# A helical minibinder against the molybdopterin synthase sulfur carrier subunit

The starting design is a helical minibinder of 85 residues that sits against the strands and C-terminal tail of its target, the molybdopterin synthase sulfur carrier subunit from Chloroflexota. All structures and outcomes here come from a structural model, so they are plausible predictions that no measurement has confirmed.

Target sequence: MQVNFSATYRNITGIRSFELDVNDGDTVSDGIQKILKLYPELRVHWMNEAGELHAHLTVILNKADILSLSEGLDTPLKPDDIFDFVPPVGGG

Starting design: RSLKELAEEYEVDPEDAREMAELVRDVLAAGGSLPKEIVFTHMMAFLLSSGASPEVLASFESSGGPGTLKYEEALDVVEEHLAAQ

The two are predicted to dock like this:
Amino acid sequence: MQVNFSATYRNITGIRSFELDVNDGDTVSDGIQKILKLYPELRVHWMNEAGELHAHLTVILNKADILSLSEGLDTPLKPDDIFDFVPPVGGG
Amino acid sequence: RSLKELAEEYEVDPEDAREMAELVRDVLAAGGSLPKEIVFTHMMAFLLSSGASPEVLASFESSGGPGTLKYEEALDVVEEHLAAQ
């Protein structure tokens, strides 16, 4: 599946996009953890001290905020899916 | 926050601001939703960084603050500004 980094996250990772290898049954949550293994520098921005995803991180799957999806973080991933991540303005 | 405070605090690379505004537009145009603060702040950063007129900025602010933003009105303002470039 494709992963896009925009603005702040592109600056942190040094890349605009990459192909994430996902398996059958991987969820949005599983995909995020795979990205954090590849780009551990994102962890401080995406995860709180309790190891939970920050409430302010906006995760977009195929042009939909995952909070608008009935399964949320448990939404199954497909090979043709696209992740986008929206940082706060100003990198804060 | 006032527009002056946003401009001073959120000085953003114009290319990044445009990229984020286009992403927000695409999500909303596809019938999706985003947190209203995310929509407001990214669209405002784009309008400020691209030199939008005081009339455009005032029109966007009147569509509501971060907590009351009206997506259709905000989207119309941003699309009009993107098309003018």

The binder's helix 2 supplies most of the interface. Its Asp16 forms a salt bridge with target Arg10, while its Glu19 pairs with target Arg10 and Arg16 and hydrogen bonds to the backbone of target Ala7. Binder Met20 nestles among target Ser6, Ala7, Val86 and Pro87. Further along, binder Leu23, Asp26, Val27 and the loop residue Leu34 cover a patch formed by target Ile60, Lys63 and Asp84.

The target's tail is held by binder Tyr10 from helix 1 and by Thr41 and His42 from helix 3. The histidine also hydrogen bonds to the backbone of target Pro87.

Each variant is built on and compared with the reference, meaning the best design so far. Changes always refer to the binder.

## Helix 2 and its flanking loops

V12E makes the design less likely to bind, by the model. Binder Val12 lies in the loop before helix 2 and only grazes target Val89. With a charged glutamate there, the model finds no reliable arrangement of the complex, so contacts cannot explain the loss.

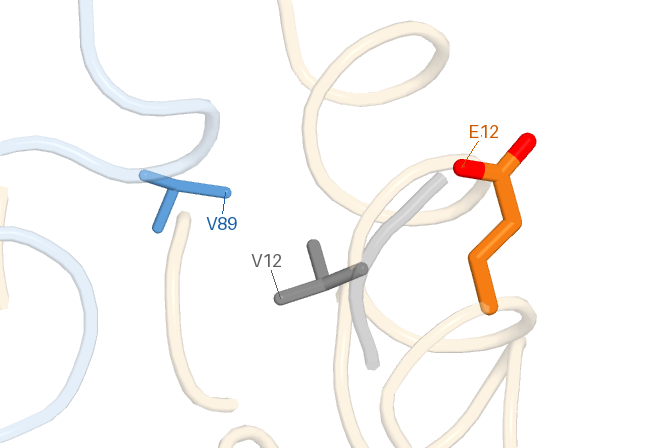
V12E near target Val89, overlaid on the reference pose, with the old side chain gray, the new one orange and target residues blue. These views use one predicted model apiece and draw its polar contacts as dashes; the text follows the consensus of the predictions, so the two can differ.

E19K/M20Y/L23N is far less likely to bind, and the model cannot place it with confidence. Lysine reverses the charge facing target Arg10 and Arg16, tyrosine puts a rigid ring where methionine fitted, and asparagine removes a hydrophobic partner of target Ile60. Any of these helix 2 changes could be responsible.

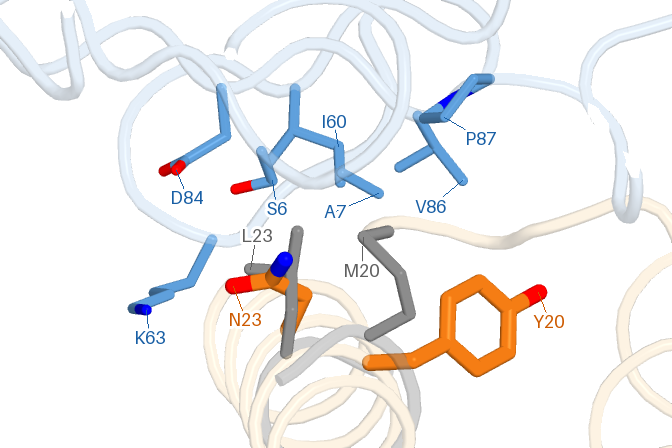
M20Y/L23N overlaid on the reference pose, with target Ser6, Ala7, Ile60, Lys63, Asp84, Val86 and Pro87.

With E19L/L23E, predicted binding again becomes much less likely, and no dependable pose emerges. Leucine cannot make the salt bridges of binder Glu19, while glutamate at position 23 would bring a negative charge close to target Asp84. Exchanging the charged and hydrophobic positions probably mismatches the helix with this surface.

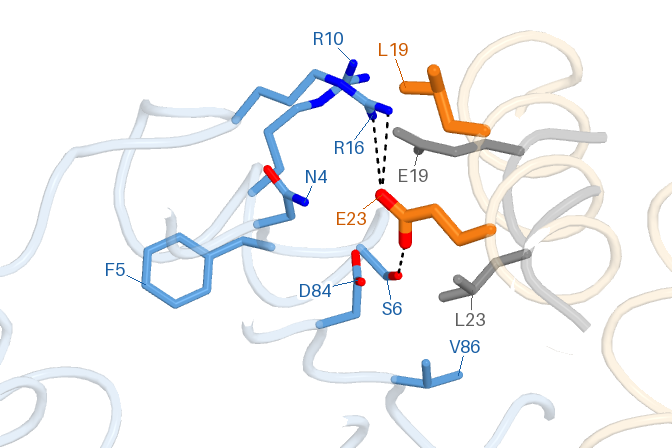
E19L/L23E with target Asn4, Phe5, Ser6, Arg10, Arg16, Asp84 and Val86.

D13P leaves the modelled chance of binding about the same. Neither aspartate nor proline at this loop position keeps in touch with the target. Binder Pro35 gains a contact with target Asp65, to no evident benefit, and the starting design remains the reference.

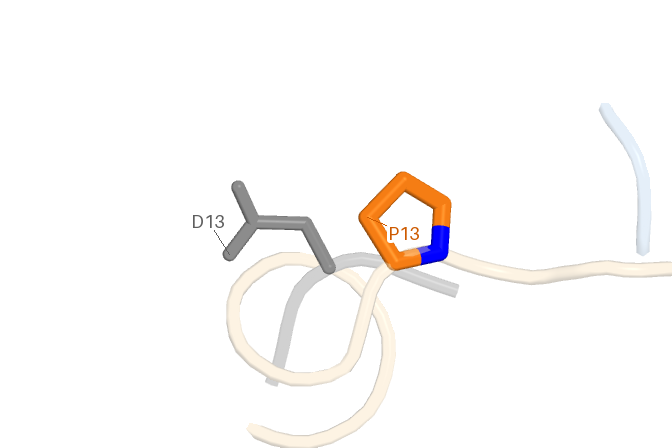
D13P, with no target residue near enough to be drawn.

The model rates E22L/L23V more likely to bind, and it becomes the reference. Position 23 on helix 2 still meets target Asp84, but the shorter valine rests on target Val86 instead of Ile60. Position 22 has no lasting contact before or after. Binder Met20 trades target Ser6 for Val89, binder His42 gains target Pro88, and binder Thr41 leaves target Val89. A smaller residue at 23 may let the helix settle differently, though the two changes are not tested apart.

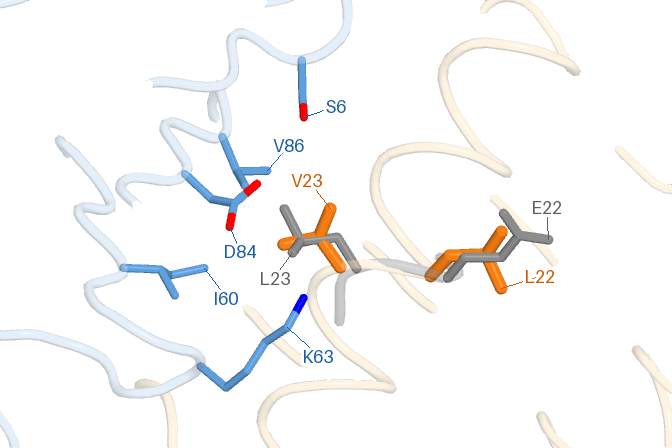
E22L/L23V with target Ser6, Ile60, Lys63, Asp84 and Val86.

D16K/L34V is predicted to be far less likely to bind and yields no trustworthy pose. Lysine replaces the helix 2 acid that paired with target Arg10, plausibly turning attraction into repulsion. Valine also shortens the loop side chain that reached target Ile60 and Asp65, so the charge reversal cannot take all the blame.

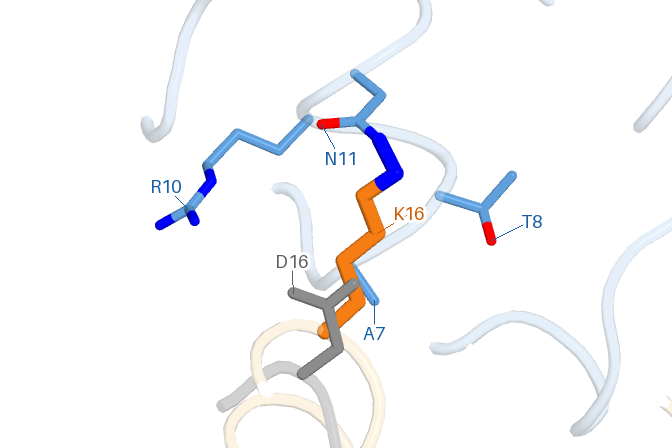
D16K with target Ala7, Thr8, Arg10 and Asn11.

## Around the target's tail

H42M alone makes binding far less likely in the model. In the reference, binder His42 lies against target Val86, Pro88 and Val89 and hydrogen bonds to the backbone of target Pro87. Methionine offers neither a ring nor a side-chain hydrogen bond donor, which may be why the variant has no well-defined pose.

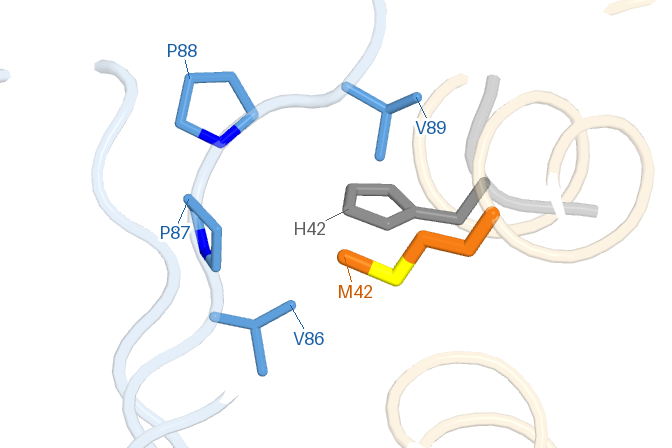
H42M with target Val86, Pro87, Pro88 and Val89.

S33N/A45K comes out less likely to bind, by the model. Loop position 33 stays marginal, brushing target Asp65 but no longer Ser68. On helix 3, lysine gives up alanine's light touch on target Val89. Binder Ile38 picks up that valine, but binder Glu19, Met20 and Val23 lose packing against target Ser6, Val89 and Val86, respectively. Changes at the edge thus appear able to unsettle the center.

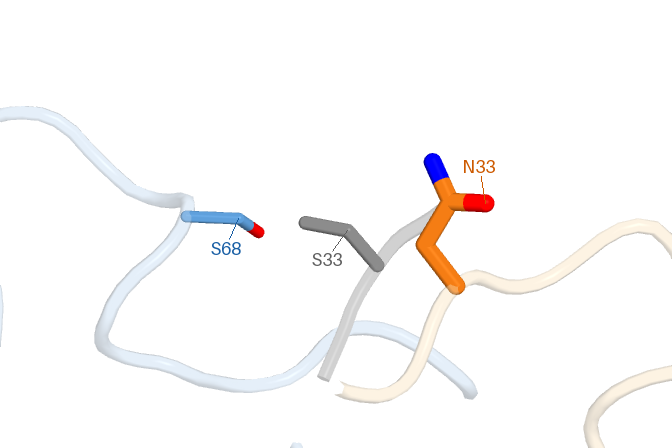
S33N beside target Ser68.

H42L also lowers the predicted likelihood of binding, though less severely than methionine does. Leucine keeps the contact with target Val89 but loses target Val86 and Pro88, along with the backbone hydrogen bond. Binder Val12 and Thr41 close in on target Val89, while binder Val23 comes away from target Asp84 and Val86. Hydrophobic bulk alone seems a poor substitute for histidine.

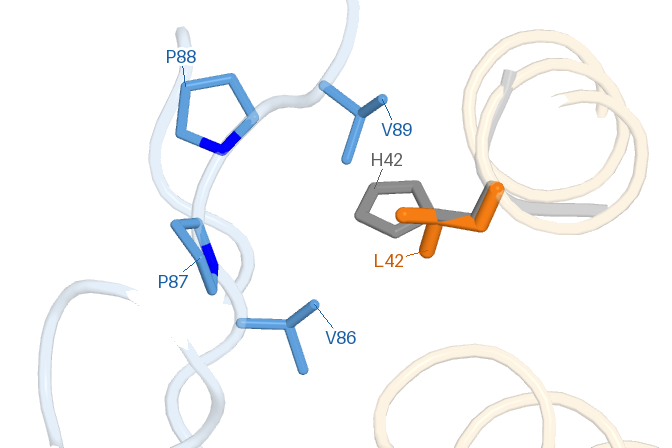
H42L with target Val86, Pro87, Pro88 and Val89.

M20E is less likely to bind, according to the model. Methionine on helix 2 fills a nonpolar site lined by target Ala7, Val86, Pro87 and Val89. Glutamate retains only the proline and adds a hydrogen bond to target Thr8. Nearby, binder Tyr10 loses target Gly90 and binder His42 loses target Pro88. The new bond probably cannot repay the lost packing and the cost of partly burying a charge.

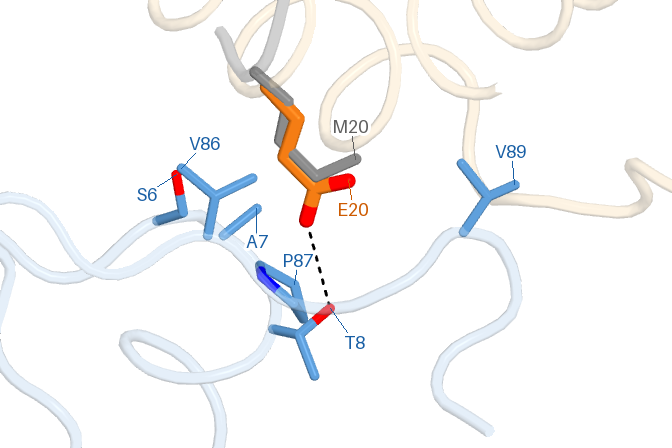
M20E with target Ser6, Ala7, Thr8, Val86, Pro87 and Val89.

E9D makes no appreciable difference to the prediction and is not kept. Either acid at this helix 1 position only skims target Gly90 and Gly91, so shortening the side chain has little to disturb.

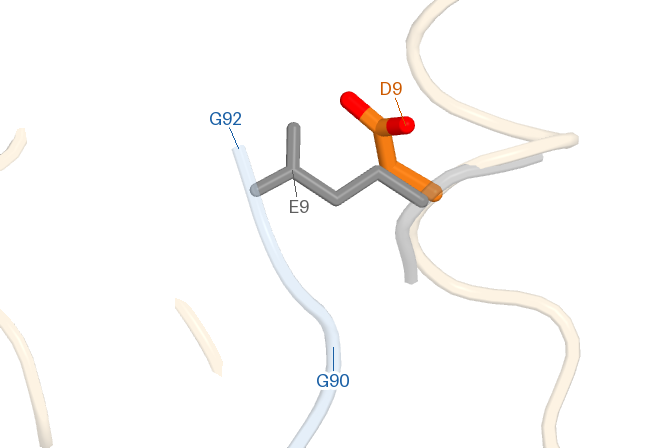
E9D near target Gly90 and Gly92.

## The strand surface and its rim

With S33T, the design is more likely to bind in the model, and this variant becomes the reference. Threonine adds a methyl group in the loop but, like serine, makes only glancing contact with target Asp65 and Ser68. The gains lie elsewhere, as binder Val12 and Thr41 now press on target Val89. The effect may be indirect, since the local contacts do not explain it.

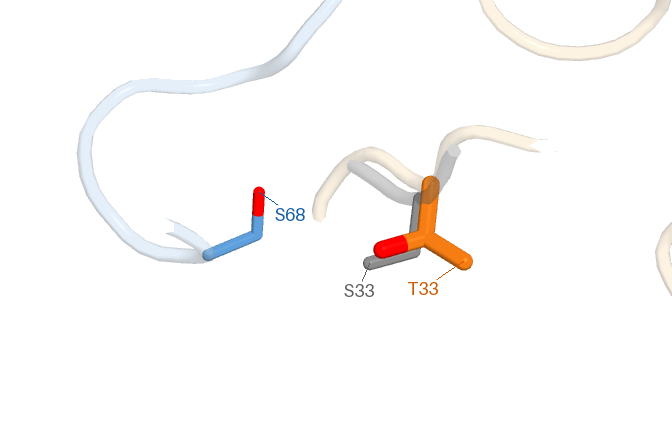
S33T beside target Ser68.

V23P raises the modelled likelihood of binding and is carried forward. Proline touches target Asp84 and Val86 just as valine does. Binder Glu19 gains a backbone hydrogen bond to target Ser6 and packing against target Arg10. In exchange, binder Asp26 loses a salt bridge with target Lys63, and binder Val12 and Leu34 lose target Val89 and Ile60, respectively. Proline usually disrupts a helix, but here its compact ring may adjust helix 2 in a way that seats Glu19 better.

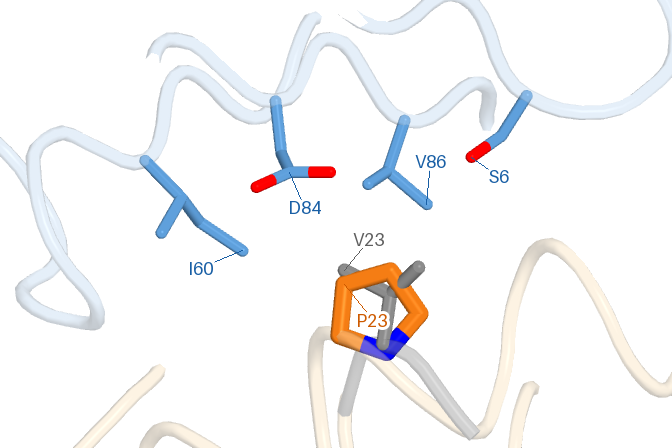
V23P with target Ser6, Ile60, Asp84 and Val86.

The model finds D16L/M20L/D26W much less likely to bind and gives it no convincing pose. These helix 2 changes remove the acid paired with target Arg10, put a branched side chain in methionine's site, and set a bulky ring by target Lys63. Their separate effects are unknown, but making this face broadly more hydrophobic does not help.

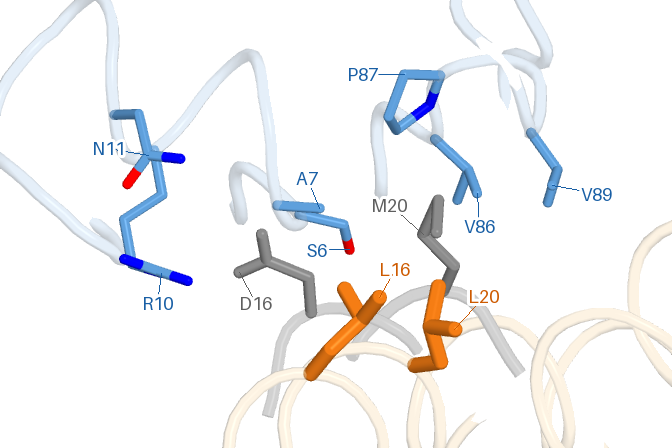
D16L/M20L overlaid on the reference pose, with target Ser6, Ala7, Arg10, Asn11, Val86, Pro87 and Val89.

P23Y/T33Y/H42W is less likely to bind, by the model, although each new residue adds contacts. Binder Tyr23 hydrogen bonds to target Asp84, and binder Tyr33 makes backbone hydrogen bonds with target Lys63 and Asp65. Binder Trp42 preserves the bond to target Pro87 and also reaches target Ala7. However, binder Glu19 loses its hydrogen bonds to target Ser6 and Ala7. The larger rings may displace helix 2 from an anchor that matters more than what they add.

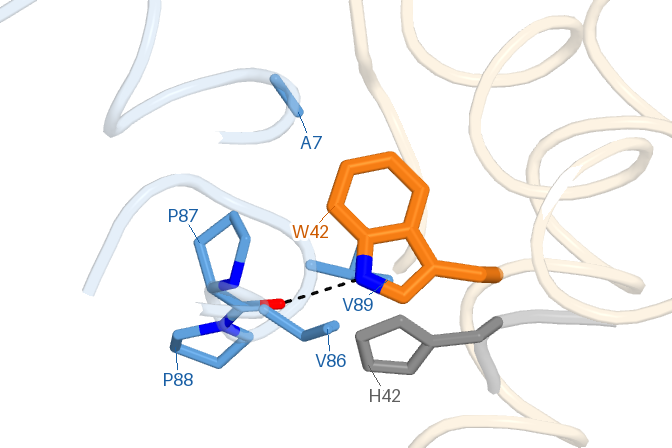
H42W with target Ala7, Val86, Pro87, Pro88 and Val89.

## The arginine patch and outlying positions

E19D/M20I reduces the predicted chance of binding, conservative as both changes look. Aspartate keeps the salt bridges to target Arg10 and Arg16 but no longer bonds to the backbone of target Ala7. Isoleucine only brushes the site that methionine filled. Reach and shape therefore seem to matter on helix 2 alongside charge and hydrophobicity, though neither change is isolated.

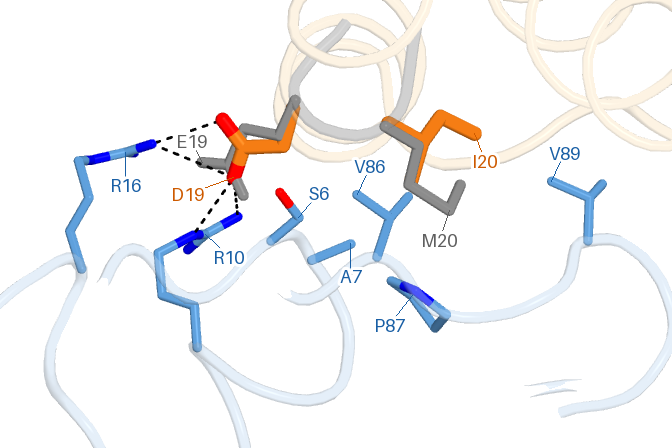
E19D/M20I with target Ser6, Ala7, Arg10, Arg16, Val86, Pro87 and Val89.

E72R is about as likely to bind as the reference, in the model's estimate, so the reference stands. This helix 5 position has no persistent contact with the target, whichever charge it carries.

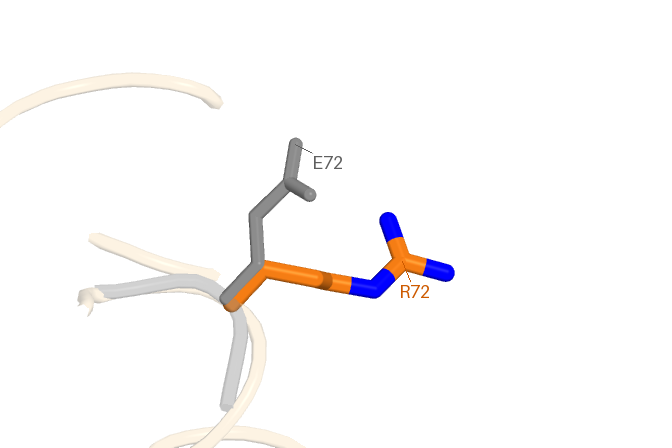
E72R, with no target residue near enough to be drawn.

V12E/T41S/E72R is more likely to bind, by the model, and all three changes are kept. In the loop, binder Glu12 now lies against target Val89 and hydrogen bonds to the backbone of target Gly90. Binder Ser41 maintains threonine's contact with target Val89, while binder Met20 loses that valine and binder Glu19 loses its salt bridge to target Arg16. V12E alone is unfavorable in the starting design and E72R alone is neutral, so context appears to matter. The smaller serine or the changes adopted earlier may accommodate the glutamate, but no variant separates these possibilities.

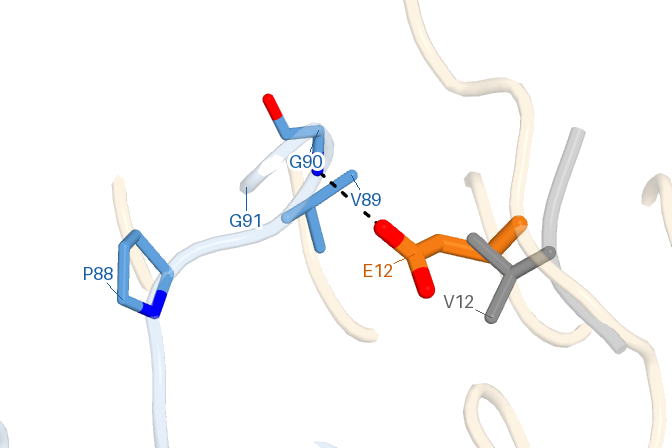
V12E with target Pro88, Val89, Gly90 and Gly91.

## The whole interface

That last variant is the best design overall. It differs from the start by V12E/E22L/L23P/S33T/T41S/E72R and is predicted to be far more likely to bind.

Final design: RSLKELAEEYEEDPEDAREMALPVRDVLAAGGTLPKEIVFSHMMAFLLSSGASPEVLASFESSGGPGTLKYREALDVVEEHLAAQ

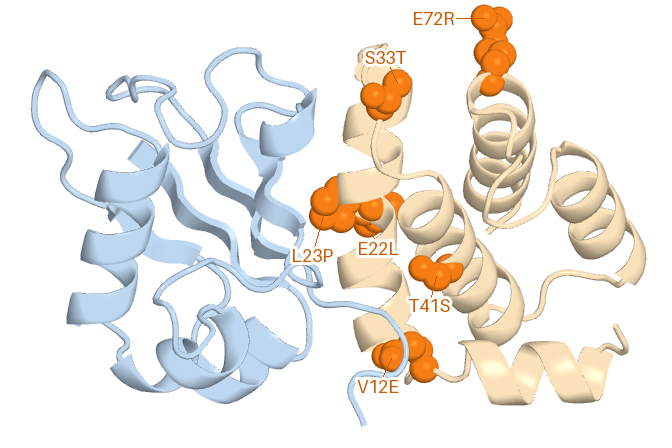
The final complex, with the target pale blue, the binder pale orange and side chains that differ from the start as orange spheres.

The predictions favor a binder that meets target Arg10 with acids: aspartate at binder position 16 and glutamate at 19, the latter long enough to reach the backbone of target Ala7. Beside them, they favor a flexible, nonpolar methionine at binder position 20, against target Ala7, Val86 and Pro87. Binder position 23 does best with a compact nonpolar residue over target Asp84 and Val86, with proline ahead of valine.

Along the target's tail, the model prefers histidine at binder position 42, combining ring packing with a hydrogen bond to the backbone of target Pro87. Binder Glu12 can add a bond to target Gly90, though it is favorable only in the final combination. At the rim, threonine is preferred to serine at binder position 33.

The predictions argue against a negative charge at binder position 20 and against methionine or leucine at 42. On the evidence of combined changes, they also disfavor removing or reversing the acids at 16 and 19, placing polar or bulky residues at 23, and gaining new contacts at the expense of the hydrogen bonds made by binder Glu19.